# Fitting a minibinder to the strands and basic loop of a Flavobacterium lipocalin

This site posed a mixed chemical problem: strands carrying both greasy and polar side chains lay beside a loop rich in lysine and arginine. A binder had to cover the nonpolar surface while accommodating those charges. The target was a lipocalin family protein from Flavobacterium, possibly just one domain of it, and the binder was a 91-residue miniprotein. Nothing was tested at the bench, so all structures and effects on binding here are computed.

Target sequence: MRKYVILSLLMIFVFSCKPTVDSRSQVNLKGKWTVTNVSYPGSEYFKATSFQIAESKCFVGSTWQFVSNNNTGTMTLNQCTDFSSDIVWSITPEKEFTLKFIGEKAKARKVTQGFRLRIANQTGNSFQLIDKINVGGSVSDLVYQFEKVN

Starting binder: SVKRQVLQDEKNPYYPLVVSVEREDGGFDAIIEILDKSNMNTLVEKEYKVKSADELVEAIKKVLKENGVEFDEEELKKFLEKAKEMIKELQ

A model of the two together, with the target as the first chain:
């Protein structure tokens, strides 16, 4: 079955006038950031994995750059394993942060799925990304604290 | 190195366009992707070998037409000019 038939049907039925991005939140992300903390309930007993890349605690110290005019950027993991990738992202009006790692060539990517998190507590120099994870049989918040790099 | 441009606009609320280009022998390798904005999964991925900025533009238009994906005309025009600039930067 050709993919364009499905896309064509969706485009016919989903034309909408409402915005699909939160432009102000996206402009406010412009620049360079580091993750200063990663937390979730039960982290003393359970390990979580982030983005299919590494254990979630490994993202402390990671560096992120967001380019707001075309919604690109980069992420570099600075411990545990060598990982660095270009990214594409958006922020919806419902405060969902969507993300894909788009590394060198599509066929060489180790992580091929996209991700959807919540963005919260956004200021000019800090924000949080929040993922829901299943830890010990319960759904809990995995919180990434971002701080702006000067 | 790989050059990338992304088009996301309010008038196409669902399908970001990603174009990646790198130099290779005899021209450029271009990968054109249509994503699902709600989860950033790839819906369409096409690879083209192009020799010029004009061939890249035609490849992009072909992918959009074949998949029924439309953007705001002015935003698409700006994007296509940025795509041509990627070719110039790689030459």
């Amino acid at each position: 079955m050709r993919k364009y038939v499905i896309l064509s049907l969706l485009m016919i039925f989903v034309f909408s006038c409402k915005p699909t991005v939160d432009s102000r939140s996206q402009v406010n992300l412009k620049g360079k950031w580091t993750v200063t903390n990663v937390s979730y309930p039960g982290s003393e007993y359970f390990k979580a994995t982030s983005f299919q890349i590494a254990e979630s605690k490994c993202f402390v110290g990671s560096t992120w750059q967001f380019v707001s005019n075309n919604n690109t950027g980069t992420m570099t993991l600075n411990q545990c394993t060598d990982f660095s990738s270009d990214i594409v992202w958006s922020i919806t009006p419902e405060k969902e942060f969507t993300l894909k790692f788009i590394g060198e060539k599509a066929k060489a990517r180790k992580v091929t799925q996209g991700f959807r998190l919540r963005i919260a507590n956004q200021t000019g120099n800090s924000f949080q990304l929040i993922d829901k994870i299943n830890v010990g049989g319960s759904v809990s918040d995995l919180v990434y604290q971002f701080e702006k790099v000067n | 190195s790989v050059k990338r441009q992304v088009l996301q606009d309010e008038k196409n609320p669902y399908y970001p366009l990603v174009v990646s280009v790198e130099r290779e022998d005899g021209g450029f390798d271009a990968i054109i992707e249509i994503l699902d904005k709600s989860n950033m999964n790839t819906l369409v991925e096409k690879e083209y070998k192009v020799k010029s900025a004009d061939e890249l533009v035609e490849a992009i238009k072909k992918v959009l037409k074949e998949n029924g994906v439309e953007f705001d005309e002015e935003e698409l025009k700006k994007f296509l000019e940025k795509a041509k600039e990627m070719i110039k930067e790689l030459q």

A script chose the binder mutations, building each variant on the best design so far and comparing the two.

## The second strand and nearby loops

The first variant was Y14D/Y15F. Binder Y14 and Y15 had only grazed target S16 and L10, respectively. This variant was predicted to bind far less tightly than the starting design. No reliable binding mode emerged, which such faint contacts did not explain.

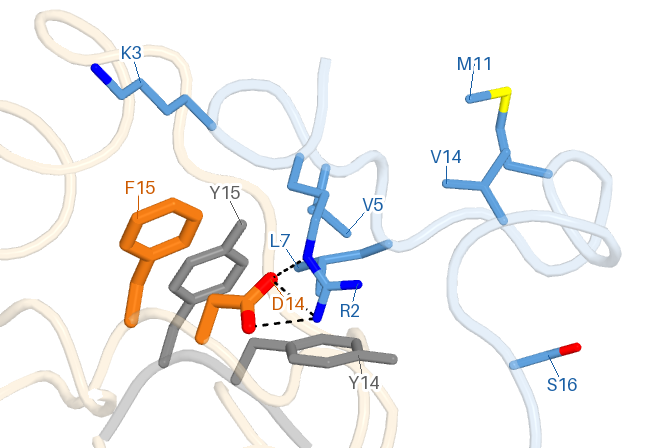
Y14D/Y15F near target L7, M11, V14 and S16, with old side chains gray, new ones orange and target residues blue. These views use one predicted model apiece and draw its polar contacts as dashes; the text counts only contacts that most of the models share.

Y14M/V18I changed the same tyrosine along with binder V18, which had brushed target I102. The predicted result was impaired binding. M14 found no lasting partner, and I18 only skimmed target V88.

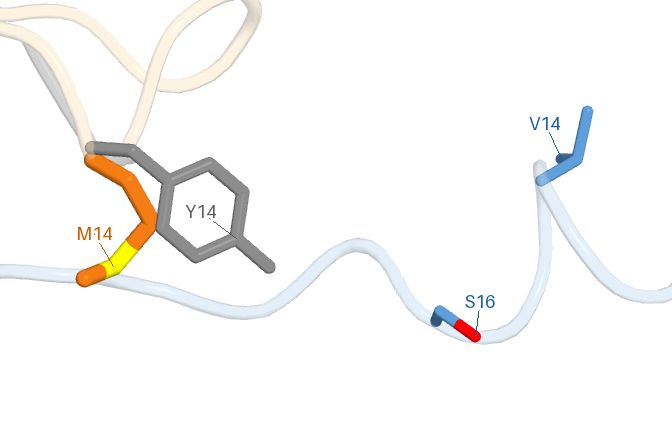
Y14M beside target V14 and S16.

V18I was then tried alone, again replacing the valine near target I102. Its computed effect was to weaken binding. I18 rested against target V88, and binder E45 gained contact with target R109, so the contacts gave no clear reason. This mutation could, however, have accounted for the previous loss without Y14M.

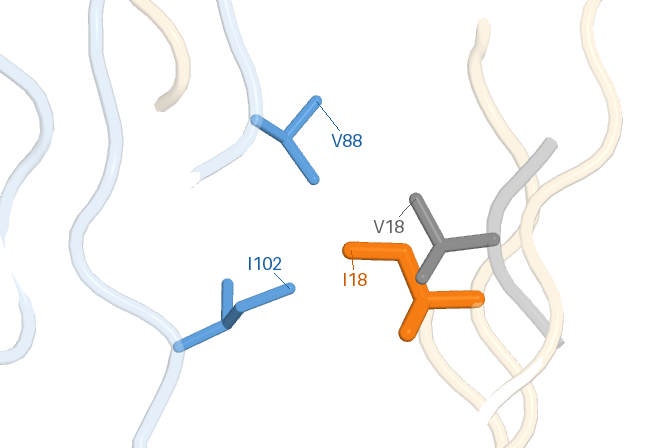
V18I with target V88 and I102.

K37I/M40Y altered a binder loop. K37 had hydrogen-bonded to target T20 and, through its backbone, T98, while M40 lay against target W89, T98, L99 and K100. The prediction was strongly unfavorable. The binder had no convincing placement, perhaps because two of the loop's anchors changed at once.

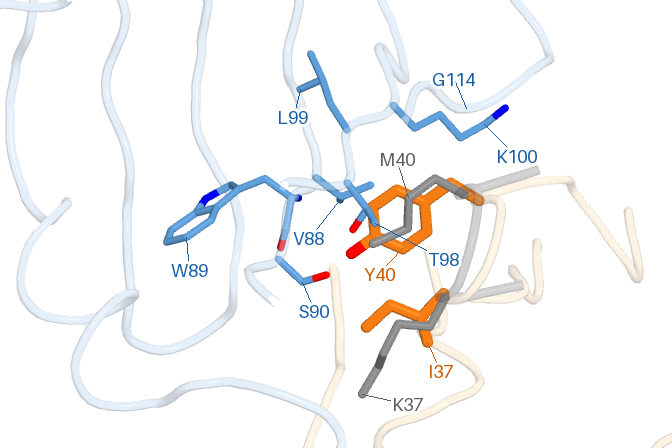
M40Y and K37I, with target residues including W89, T98, L99 and K100.

E22I/M40Y combined that methionine replacement with a change at binder E22, which had grazed target K105. This variant was expected to bind less tightly. I22 met target A106, and Y40 kept the methionine's partners while adding target V88 and a hydrogen bond to S90. However, backbone bonds from binder K37 to target T98 and binder N39 to target F115 disappeared. A rigid ring may have displaced the loop, though M40Y was never isolated.

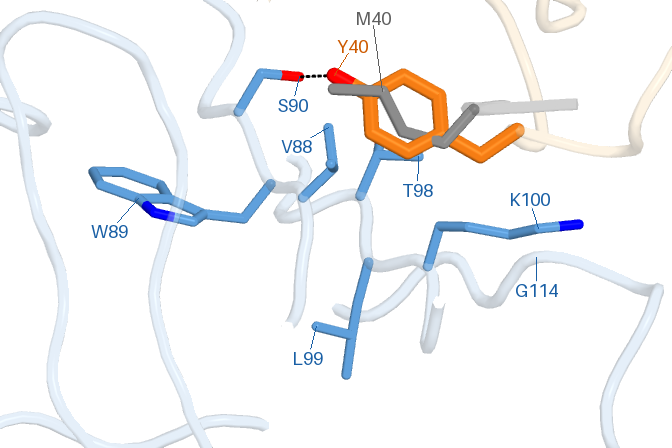
M40Y among target V88, W89, S90, T98, L99 and K100.

## Across the sheet and out to the helix

In Q8M/I31A, binder Q8 had touched target N71 and hydrogen-bonded to the W89 backbone, and binder I31 had leaned on target A106. The modelled result was enhanced binding, and both mutations were carried forward. M8 lay against target N71 and S90, while A31 hardly reached A106. Binder V18 and S20 gained contact with target V88 and A106, respectively. Trimming position 31 may have let the sheet settle closer, but neither mutation could be credited alone.

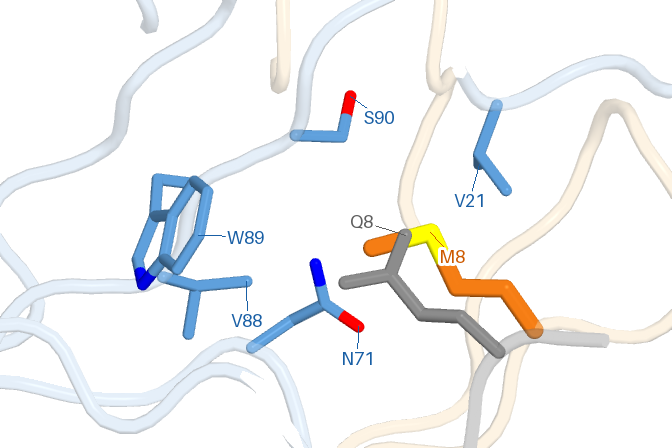
Q8M near target V21, N71, W89 and S90.

A53G changed a binder helix residue with no stable target contact. It was predicted to leave binding about as it was, and was not kept. Glycine made no lasting contact either, as suited a position away from the interface.

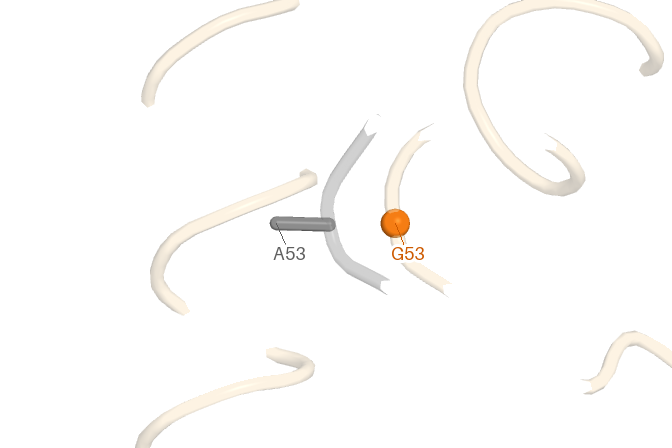
A53G, with no target residue close enough to draw.

S20V replaced the binder serine resting on target A106. Its computed effect was highly unfavorable. The binder shifted, V20 had no steady partner, and binder V18 left target V88, although binder E10 gained bonds to target T20. The branched side chain probably did not fit the serine's space.

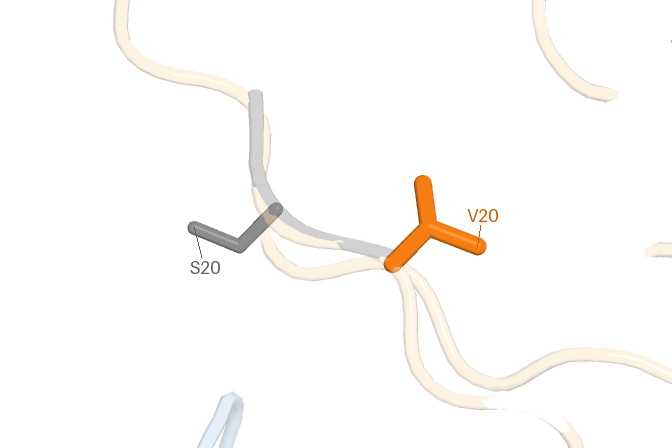
S20V with the old binder laid onto the new pose and no target residue close enough to draw.

S20D put a charge in that same spot against target A106. This variant was predicted to bind less tightly than the best design so far. D20 formed a salt bridge with target R109, but binder V18 again lost target V88, and binder E22 lost its packing on A106. Both replacements suggested that a small, neutral residue seated this strand best.

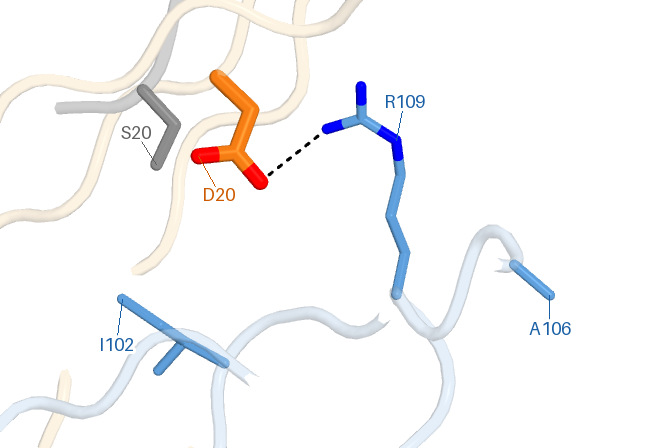
S20D with target I102, A106 and R109.

V2K/V6L changed binder valines that had contacted target K105 and V88, respectively. Severe impairment was predicted. No dependable complex formed in the model. Lysine could have been repelled by the basic loop, or leucine could have fitted poorly against V88.

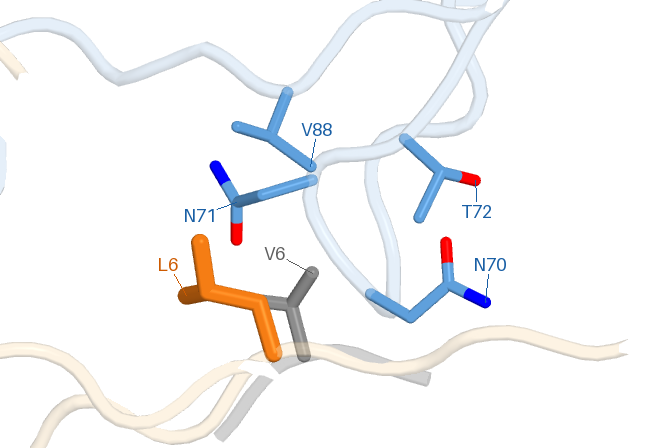
V6L near target N70, N71, T72 and V88.

V6S/E22N replaced that valine on target V88 and binder E22, which now lay against target K105 and A106 and bonded to the A106 backbone. The pair greatly weakened predicted binding. S6 hydrogen-bonded to the target N70 backbone instead of covering V88, and N22 only brushed K105. Losing nonpolar packing, an acid beside the basic loop, or both could have been responsible.

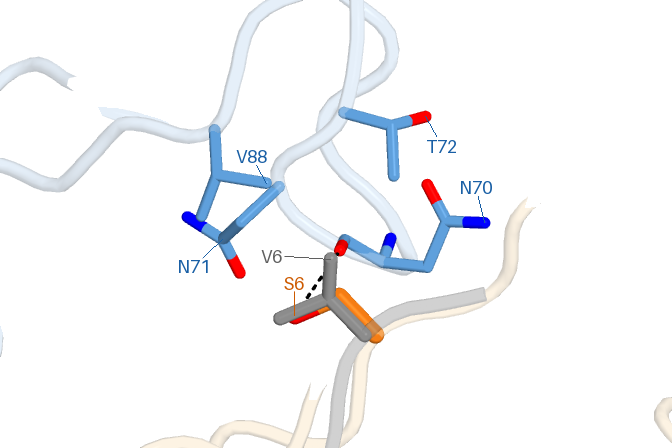
V6S with target N70, N71, T72 and V88.

M8Q/A31F revisited binder M8, which contacted target N71 and S90, and A31, which skimmed target A106. The change was computed to be unfavorable. Q8 recovered its bond to the target W89 backbone, and F31 reached target A106 and K107. Meanwhile, binder E22 lost its bond to A106 and binder D29 lost contact with K107. The ring may have held the loop away, but the simultaneous reversion left that uncertain.

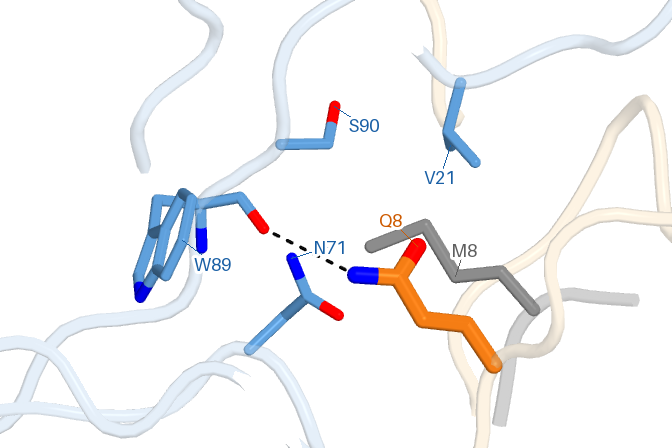
M8Q beside target V21, N71, W89 and S90.

## The outer strands and their neighbors

E45Y replaced a binder glutamate that formed a salt bridge with target R109. Taken alone, it was predicted to bind more tightly than the best design so far, and it was carried forward. Y45 packed against target A108 and R109 and hydrogen-bonded to their backbones. An aromatic ring can lie along an arginine side chain, and that broader contact probably outweighed the exposed ion pair.

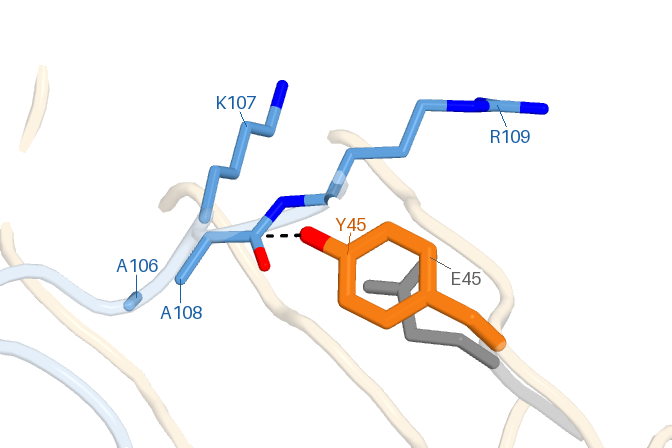
E45Y beside target A106, K107, A108 and R109.

In V18Q/K37L, binder V18 had packed on target V88 and I102. Binder K37 had touched target V21 and S90 and hydrogen-bonded to T20 and T98. Essentially no net effect was predicted, and the pair was not kept. Q18 only grazed the valine's partners, while L37 lay on target T20 and V21 and retained the backbone bond to T98. Either both changes were tolerated or they offset each other.

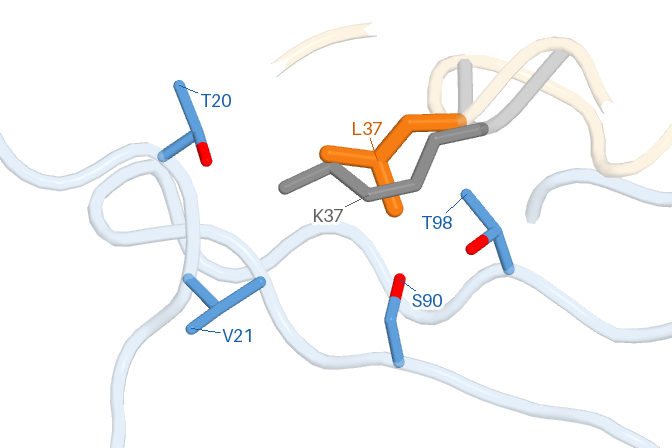
K37L with target T20, V21, S90 and T98.

V6R/A31G replaced binder V6, then against target T72 and V88, and A31, in faint contact with target A106 and K107. Together they sharply weakened modelled binding. R6 hydrogen-bonded to target N71, which binder M8 no longer touched, and G31 barely reached A106. Arginine may have crowded out M8 while leaving V88 less covered, and glycine may have loosened the strand.

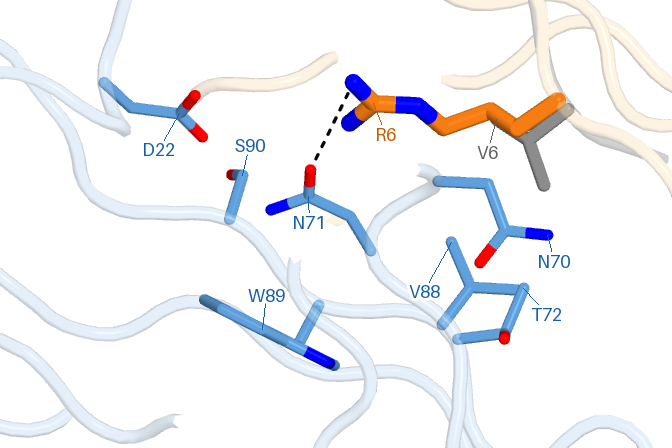
V6R near target N70, N71, T72 and V88.

R4Y removed a binder arginine that formed a salt bridge with target D86, packed on I102 and bonded to the G103 backbone. The predicted effect was unfavorable. Y4 spread over target T72, D86, I87, V88 and I102 and bonded to the G73 and I87 backbones, while binder S20 and D29 lost contact with the basic loop. The wider contact apparently could not replace arginine's link between D86 and that loop.

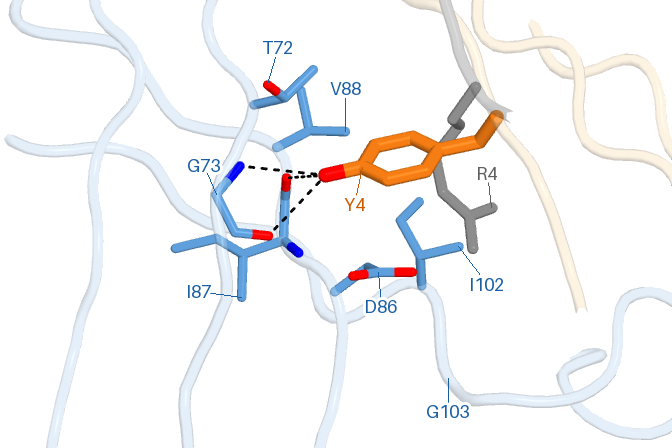
R4Y among target T72, G73, D86, I87, V88 and I102.

P16I changed a proline in the binder's second strand that had no steady target partner. This variant was expected to bind more tightly, and it was kept. I16 had no steady partner either, though binder M8 gained target V21, binder R4 regained a bond to the target K105 backbone, and binder K37 lost several contacts. The benefit was probably indirect, since isoleucine suits a strand and restores the backbone NH that proline lacks.

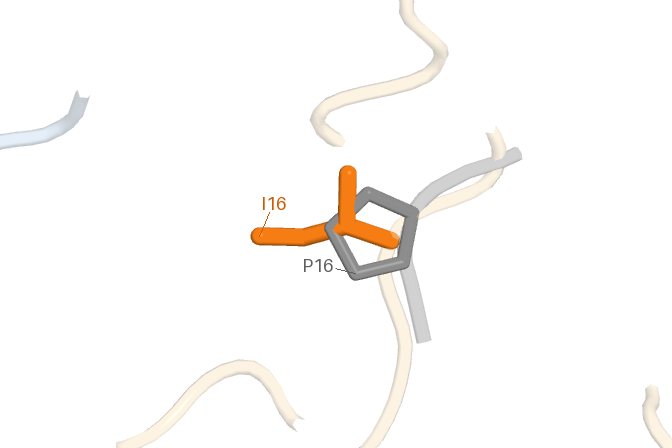
P16I, with no target residue near enough to draw.

## What this target wants from a binder

The best design overall carried Q8M/P16I/I31A/E45Y. It was predicted to bind far better than the start, with a confidently modelled interface.

Final binder: SVKRQVLMDEKNPYYILVVSVEREDGGFDAAIEILDKSNMNTLVYKEYKVKSADELVEAIKKVLKENGVEFDEEELKKFLEKAKEMIKELQ

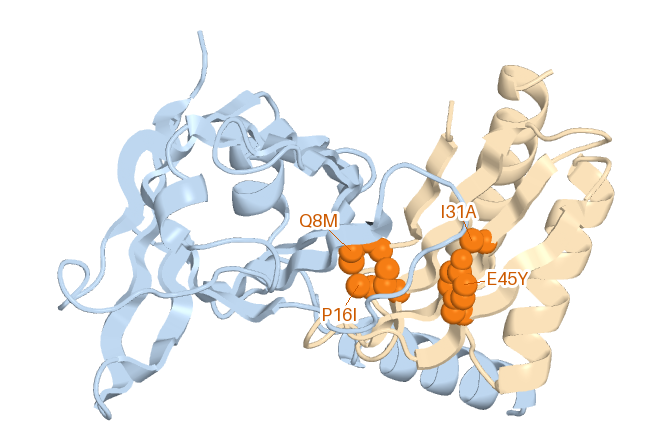
The final complex, with the target pale blue, the binder pale orange and side chains that differ from the start as orange spheres.

Against the target's strands, the predictions favored binder R4 pairing with target D86 and compact valines at binder positions 6 and 18 covering target V88. They also favored flexible methionines, with binder M8 by target V21, N71 and S90, and binder M40 across target W89 and T98 through K100. The evidence for positions 6, 8 and 40 came only from paired mutations.

Along the basic loop, the favored arrangement had small binder residues at 20 and probably 31 near target A106, and tyrosine at 45 against target R109. Binder E22 bonded to the target A106 backbone, while binder D29 and E33 paired with target K107 and R109, though those two acids were never varied. Binder position 16 preferred isoleucine to proline.

The predictions argued against valine or aspartate at binder position 20, isoleucine at 18 and tyrosine at 4, and more tentatively against rings at 31 or 40 and replacing V6. A new salt bridge or wider contact often failed to help when neighboring residues lost their hold on the target.